# Fitting a helical minibinder to a carrier domain

A serine at the start of a helix, in the motif where carrier domains typically attach their phosphopantetheine arm, is the landmark of this binding site. The target is a carrier domain-containing protein from Actinomycetes, and its partner is a 90-residue minibinder. All structures and outcomes described here are computed predictions, untested by experiment.

Target sequence: MTAQSTSTTDEVTAVVREFITRLSGRPGIEDDRPLISGGVLDSIAAVQMVDFVERTFHVEVTDEDLELVNFDSVRGLAALVARRVAAA

Starting binder: HLTPEEQAAANEAERERLFNLYSKLIPFLLSIEKTLIEERYARNLATGEGGSAEDAEADFQRALAELDRKEPEGYELRDRIIERQVAESN

Modelled complex:
């Protein structure tokens, strides 16, 4: 059972990846692909990502979390989620 | 099974929630757009692809002026997004 604790980060990333795929309409987005700065999504998507994170994972995104790097890739958003879940 | 009255109350609560969320995050949206403008300026200076340094500066100042004009008027999209999300909840 302890092996599944390391897959929790993988599970968060998979959920985030599915959301980003749905939001962008683009399959196969690599986890480190720049989303907003790379033109895949517009700046409004950052608000949609905050809403998604708070509702899906039941955490609060704080003012300190509101930096573009945290919303500019699947990997970055998944790392934000993991930090907020661990802090809850 | 929500009654029509219960559904209307849920829709209003969701609308208010989304309005507060988008309103709180407008400064973050503007900071993102400013960061993208700044990154474009730095890239134009580094590569020369926007023309001369004077051309890059003019583009930068034009983009900043446009962003400043949008702040008080630029969030009509917020209201459209909220209406869509409430409709999807029905």
């Amino acid at each position: 059972m302890t092996a599944q604790s390391t897959s929790t980060t993988d599970e968060v990333t998979a959920v985030v990846r599915e959301f980003i795929t749905r939001l962008s309409g683009r399959p196969g987005i690599e986890d480190d692909r720049p989303l907003i700065s790379g033109g895949v999504l517009d700046s409004i998507a950052a608000v949609q990502m905050v809403d998604f994170v708070e509702r899906t994972f039941h955490v609060e995104v704080t003012d300190e979390d509101l930096e573009l790097v945290n919303f500019d890739s699947v990997r970055g958003l998944a790392a934000l989620v993991a930090r907020r879940v661990a802090a809850a | 099974h929500l009654t029509p009255e219960e559904q209307a109350a849920a829709n209003e609560a969701e609308r208010e929630r989304l309005f507060n969320l988008y309103s709180k995050l407008i400064p973050f949206l503007l900071s993102i757009e400013k960061t993208l403008i700044e990154e474009r300026y730095a890239r134009n200076l580094a590569t020369g692809e926007g023309g001369s340094a004077e051309d890059a500066e003019a583009d930068f100042q034009r983009a900043l002026a446009e962003l400043d004009r949008k702040e008080p008027e630029g969030y009509e999209l917020r209201d459209r997004i909220i209406e869509r999300q409430v409709a999807e909840s029905n």

The binder's first helix supplies most of the starting interface. Its E14 and R17 form salt bridges with target R55 and D51, respectively. Binder L21, Y22, L25 and F28 cover a hydrophobic patch that includes target V47, V50, L66 and F71, while binder L29, I32 and E33 surround the landmark serine, S43. From the binder's second helix, L77 and I81 reach target I44.

Each trial makes substitutions in the parent sequence, meaning the best design so far, and is judged against it.

## 1. R17->E and L21->Y

Predicted binding by the R17->E, L21->Y variant trails that of the parent sequence. Glutamate cannot replace arginine's salt bridge to the acidic target D51. The tyrosine only grazes target D51 and E54, whereas leucine rests on V47 and D51. Binder E14 also loses its bridge to target R55. Either substitution could be responsible, and neither is kept.

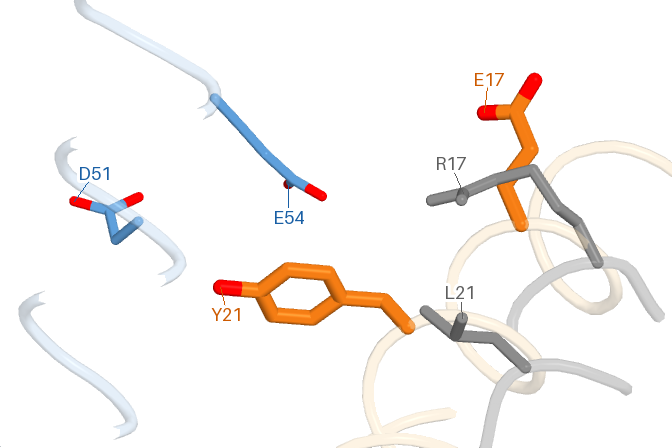
L21->Y and R17->E near target D51 and E54, with the old binder laid onto the new pose, old side chains in gray, new ones in orange and target residues in blue. In every panel, a dashed line is a polar contact in that particular model; the text follows the consensus of the predictions, so the two can differ.

## 2. E14->W and L21->N

Together, the E14->W and L21->N substitutions reduce predicted affinity for the target. Tryptophan gives up the salt bridge to target R55, and the polar asparagine gives up leucine's packing against target V47 and D51. Neither finds a lasting partner, and a new contact between binder F28 and target L68 apparently does not compensate.

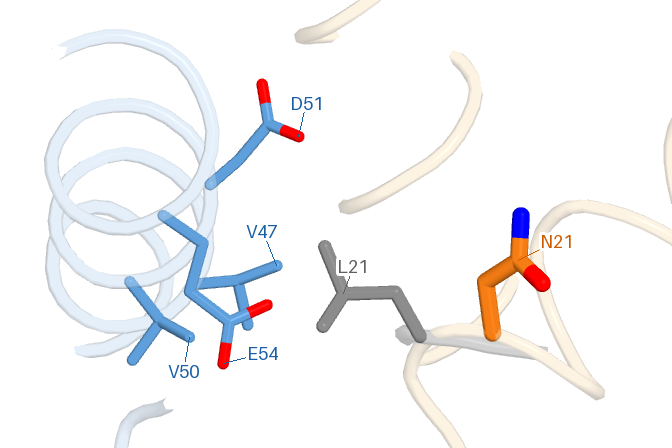
L21->N beside target V47, V50, D51 and E54.

## 3. L29->A

Under L29->A, modelled binding is roughly preserved. Alanine still touches target S43 and I44, as leucine does, and its backbone gains a hydrogen bond to S43. Elsewhere, gains and losses may cancel: binder Y22 reaches target I44, for example, while binder L77 leaves it. A large side chain seems unnecessary here, but with no clear gain, the parent sequence keeps leucine.

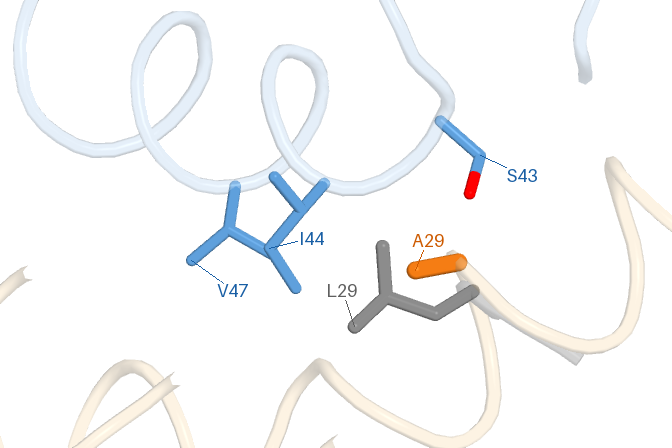
L29->A with target S43, I44 and V47.

## 4. E14->Q and R17->K

The variant carrying E14->Q and R17->K falls behind the parent sequence in computed binding. Both substitutions look conservative, yet the salt bridges to target R55 and D51 vanish, and neither new side chain settles on the target. Binder L21 also lifts off target V47 and D51, suggesting that the charged pairs help seat the neighboring turn of helix.

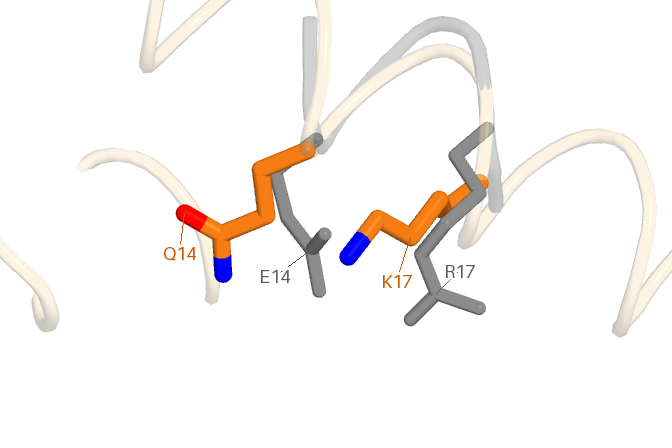
R17->K and E14->Q, with the old binder laid onto the new pose and no target residue near enough to draw.

## 5. L25->F and F28->N

The L25->F and F28->N substitutions sharply reduce predicted affinity. At binder position 25, phenylalanine meets the same target residues as leucine: V47, V50 and L66. At position 28, asparagine keeps target L66 but loses A46, E67 and F71, and the binder shifts. Stripping a ring from this largely hydrophobic surface is a plausible cause, though extra bulk at position 25 could also contribute.

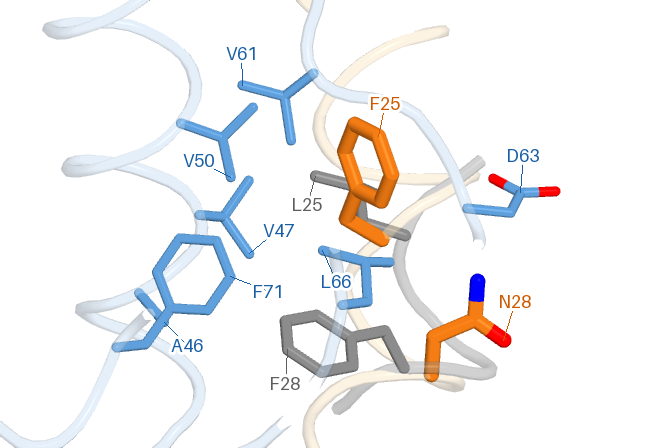
L25->F and F28->N among target A46, V47, V50, L66 and F71.

## 6. R17->Q

With R17->Q, binding is expected to be impaired. Glutamine is polar but uncharged, and it retains neither arginine's salt bridge to target D51 nor its packing against R55. The losses spread along the helix, as binder E14 parts from target R55 and binder L21 from target V47.

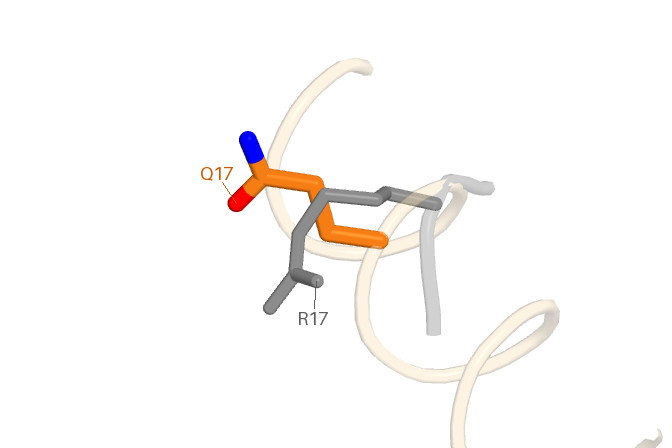
R17->Q, with the old binder overlaid on the new pose and no target residue within drawing range.

## 7. R17->K

Modelled binding by the R17->K variant is weaker than that of the parent sequence. Lysine keeps the positive charge but fails to hold target D51. Binder E14 again loses target R55, and binder L21 loses target V47 and D51. In this pose, charge alone appears insufficient, perhaps because the bridge needs arginine's longer reach and broad guanidinium group.

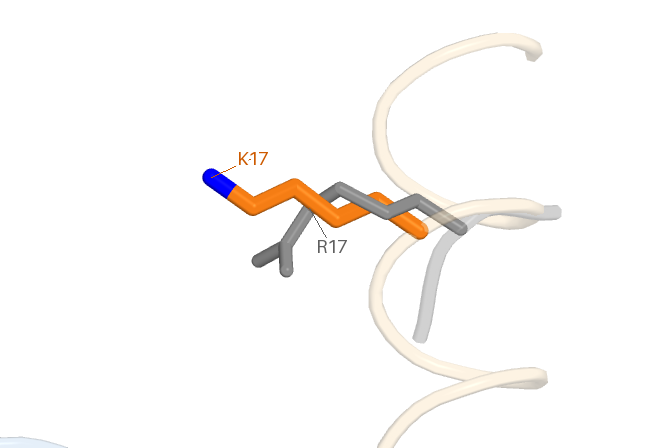
R17->K, with the old binder superimposed on the new pose and no target residue close enough to show.

## 8. L36->F

The L36->F substitution lowers computed affinity for the target. Leucine touches S37 in a target loop, and phenylalanine extends that contact to target I36 and L68. Meanwhile, binder L29 loses its packing against target S43, and binder T35 against target L68. The ring may gain its surface at its neighbors' expense. The starting design remains the parent sequence.

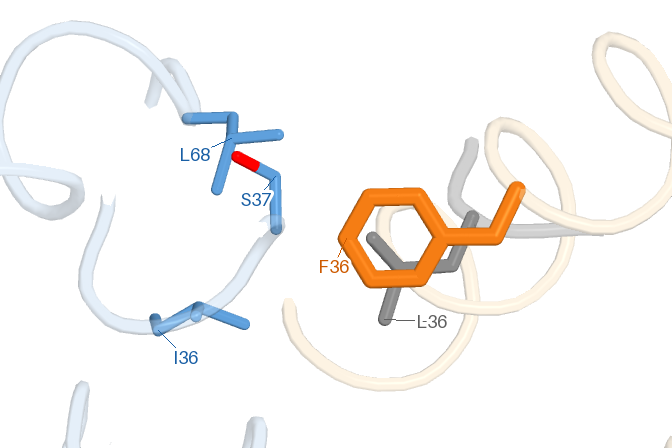
L36->F next to target I36, S37 and L68.

## 9. Q85->R

Predicted binding under Q85->R is greatly improved. On the binder's second helix, glutamine only brushes target D51. Arginine forms salt bridges with target D51 and E54 and lies against R55. Those acidic residues sit about a helical turn apart, a spacing that likely suits a long side chain with a broad, positively charged tip.

The binder also settles into a new pose. Its R17 leaves target D51 to pair with E54 and touch E60, while its E14 loses target R55 and ends up near the similarly charged target E60. The benefit may reflect this rearrangement as well as the new bridges. This variant becomes the parent sequence.

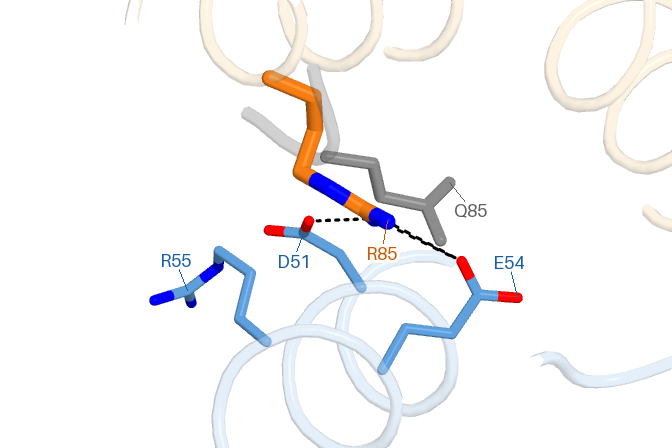
Q85->R with target D51, E54 and R55, the old binder laid onto the new pose.

## 10. T35->G and L77->M

Computed binding by the T35->G, L77->M variant surpasses that of the parent sequence. In the current pose, binder L77 rests on target V47, and the longer, more flexible methionine reaches Q48 as well. Binder E33 gains contact with target D42, and binder E73 with target I44.

Binder position 35 has no persistent contact as either threonine or glycine. That makes methionine the easier explanation, but the trial does not separate the substitutions. Both are carried forward.

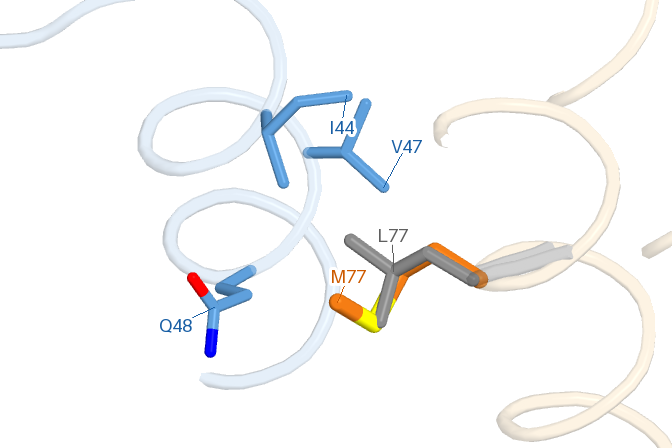
L77->M beside target I44, V47 and Q48.

## 11. Y22->M

The Y22->M substitution greatly reduces modelled affinity. Both side chains cover target V47 and V50, but only tyrosine makes a hydrogen bond to the backbone of target D51. Further along, binder L25 loses target V50, binder F28 loses target F71, and binder L29 loses the backbone hydrogen bond it now makes to target S43. Tyrosine's rigid ring and hydroxyl may keep this whole stretch aligned.

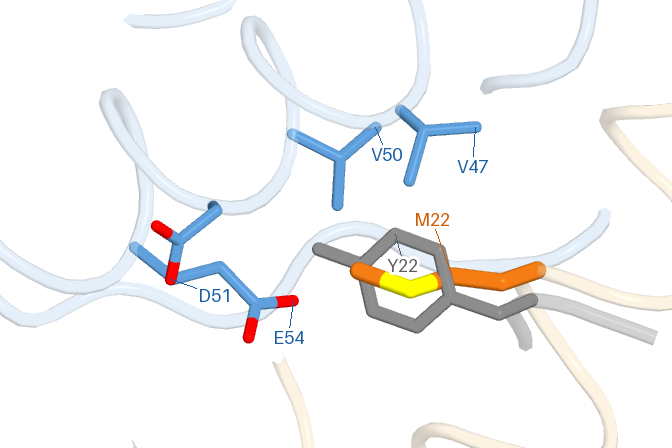
Y22->M with target V47, V50, D51 and E54.

## 12. R17->N

Under R17->N, binding is predicted to be largely preserved. Arginine in the parent sequence bridges to target E54 and E60, whereas asparagine merely skims E60. In exchange, binder Y22 gains a hydrogen bond to target E54, and binder L21 touches target T62.

The contrast with trials 6 and 7 suggests that binder R17 matters less once R85 holds target D51 and E54, although those trials test different replacements. The parent sequence keeps arginine.

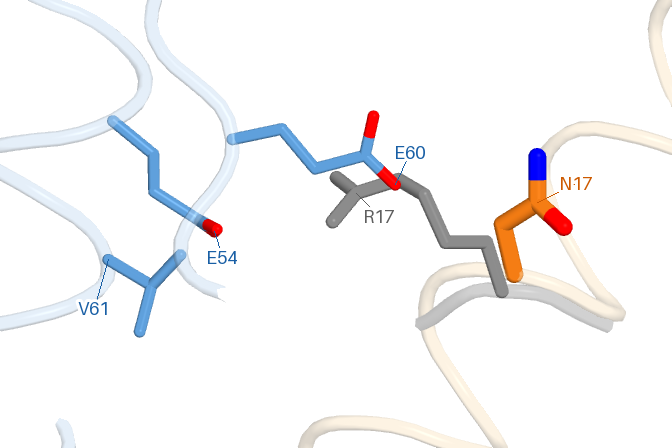
R17->N near target E54, E60 and V61.

## 13. E33->H and R84->Y

Predicted binding by the E33->H, R84->Y variant falls far short of that of the parent sequence. Binder E33 touches target D42 and hydrogen-bonds to both the side chain and backbone of target S43. Histidine keeps only the side-chain bond, and binder L29 loses its own backbone bond to S43.

At binder position 84, tyrosine lies against target R55 and removes a close approach of positive charges, which looks harmless or helpful. Suspicion therefore falls on the thinner network around the serine, though neither substitution is tested alone.

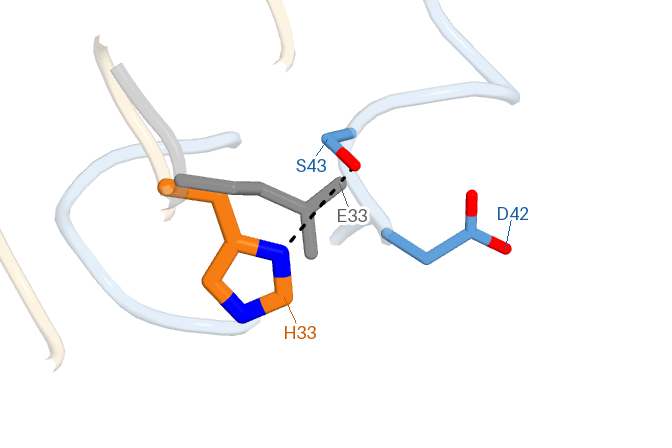
E33->H beside target D42 and S43.

## 14. Y22->W and R85->N

Combining Y22->W with R85->N steeply lowers computed affinity. Asparagine abandons the salt bridges to target D51 and E54. Tryptophan sits on target I44 and V47, giving up tyrosine's contact with V50 and its bond to the D51 backbone. The pose shifts, and binder R17 returns from target E54 and E60 to D51, its starting partner. Given trials 9 and 11, both substitutions could contribute.

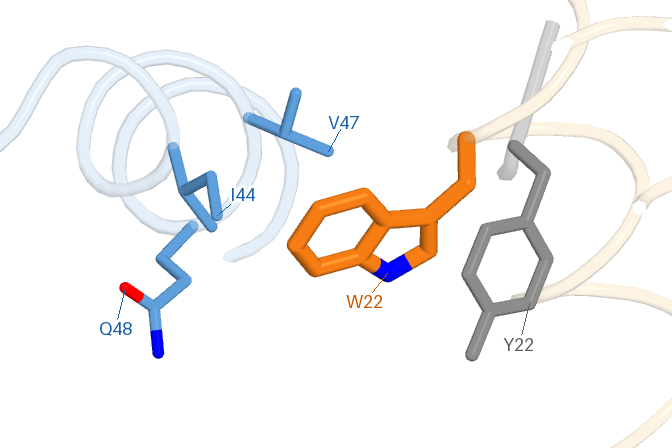
Y22->W with target I44, V47 and Q48, the old binder overlaid on the new pose.

## 15. L25->Y

Modelled binding under L25->Y is severely impaired. Tyrosine keeps leucine's contacts with target V47 and V50 and adds L66, but the binder moves. Its R17 trades target E60 for D51, close to the positive target R55, and its L21 slides from target V61 to D51. A bulky ring at the center of the interface probably cannot fit without displacing the helix.

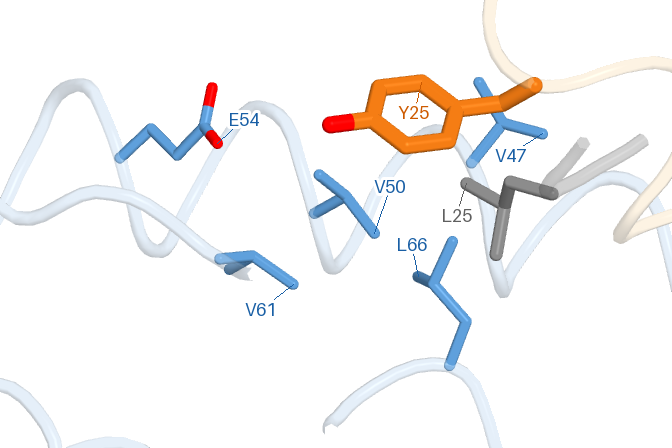
L25->Y among target V47, V50, E54, V61 and L66.

## 16. L25->Y and E73->H

The variant with L25->Y and E73->H lags far behind the parent sequence in predicted binding. Tyrosine again adds target L66, the pose again shifts, and binder R17 leaves target E54 and E60 for D51. Histidine also loses the contact that binder E73 makes with target I44. Since L25->Y alone produces a large drop, the effect of E73->H remains unclear.

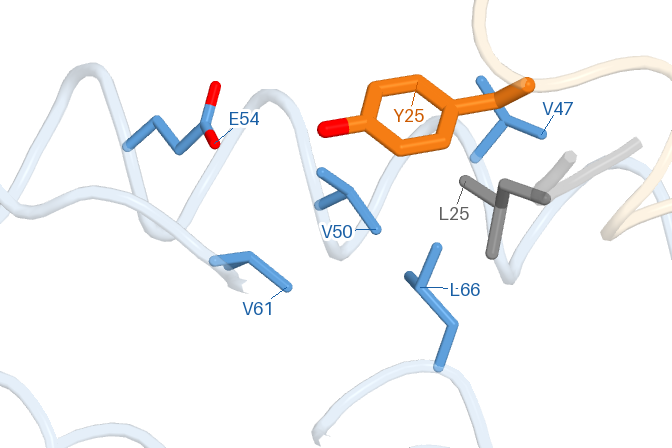
L25->Y in the paired variant, with target V47, V50, E54, V61 and L66.

## 17. F28->Y

The F28->Y substitution is about neutral with respect to predicted affinity. The ring stays against target L66 and E67, losing contact with F71 but gaining a hydrogen bond to the backbone of target L68. Binder L29 also loses target V47. The exchange appears roughly even, and the parent sequence keeps phenylalanine.

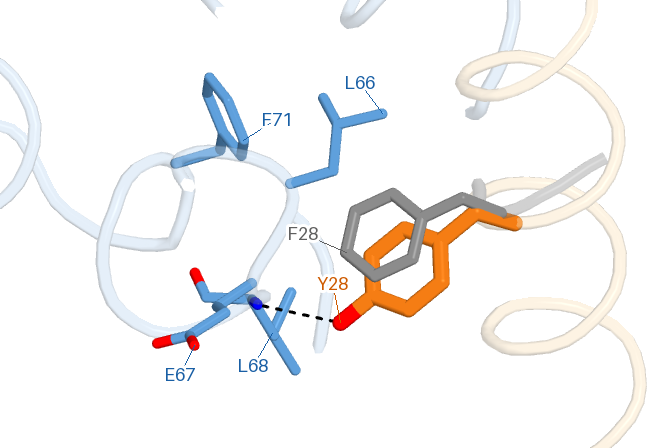
F28->Y beside target L66, E67, L68 and F71.

## The resulting design

The best design comes from trial 10 and carries T35->G, L77->M and Q85->R. Its predicted binding is far better than that of the starting binder, and its interface is modelled with confidence.

Final binder: HLTPEEQAAANEAERERLFNLYSKLIPFLLSIEKGLIEERYARNLATGEGGSAEDAEADFQRALAELDRKEPEGYEMRDRIIERRVAESN

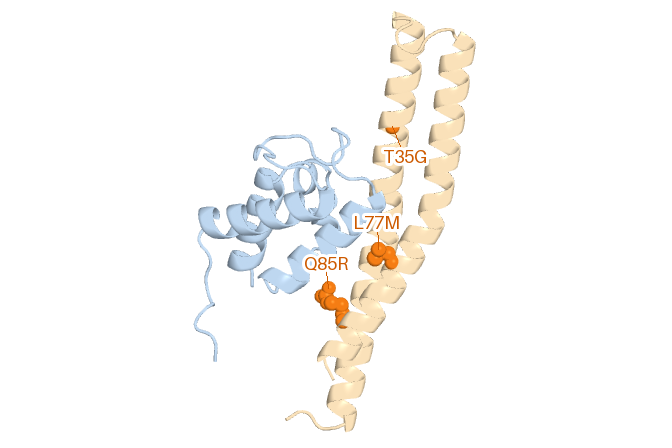
The whole final complex, with the target in pale blue, the binder in pale orange and side chains that differ from the start as orange spheres.

## What this target wants from a binder

The predictions most clearly favor an arginine at binder position 85, paired with target D51 and E54. Arginine at position 17 matters in the starting pose, but can give way to asparagine once R85 is present.

Over target V47 and V50, they favor tyrosine at binder position 22, with its hydrogen bond to the target backbone, and a compact leucine at position 25. Position 28 accepts phenylalanine or tyrosine against target L66 and E67. Around target S43, the favored design uses glutamate at binder position 33 for hydrogen bonding, while position 29 tolerates alanine, at least in the starting design. Methionine at position 77, over target V47 and Q48, is favored jointly with glycine at position 35.

The predictions argue against aromatic bulk at binder positions 25 and 36, and against losing the tyrosine at 22. On the less direct evidence of paired substitutions, they also discourage asparagine at 21, 28 or 85, tyrosine at 21 and histidine at 33. A larger side chain that touches more of this target can still lower predicted affinity, apparently by pulling its neighbors out of place.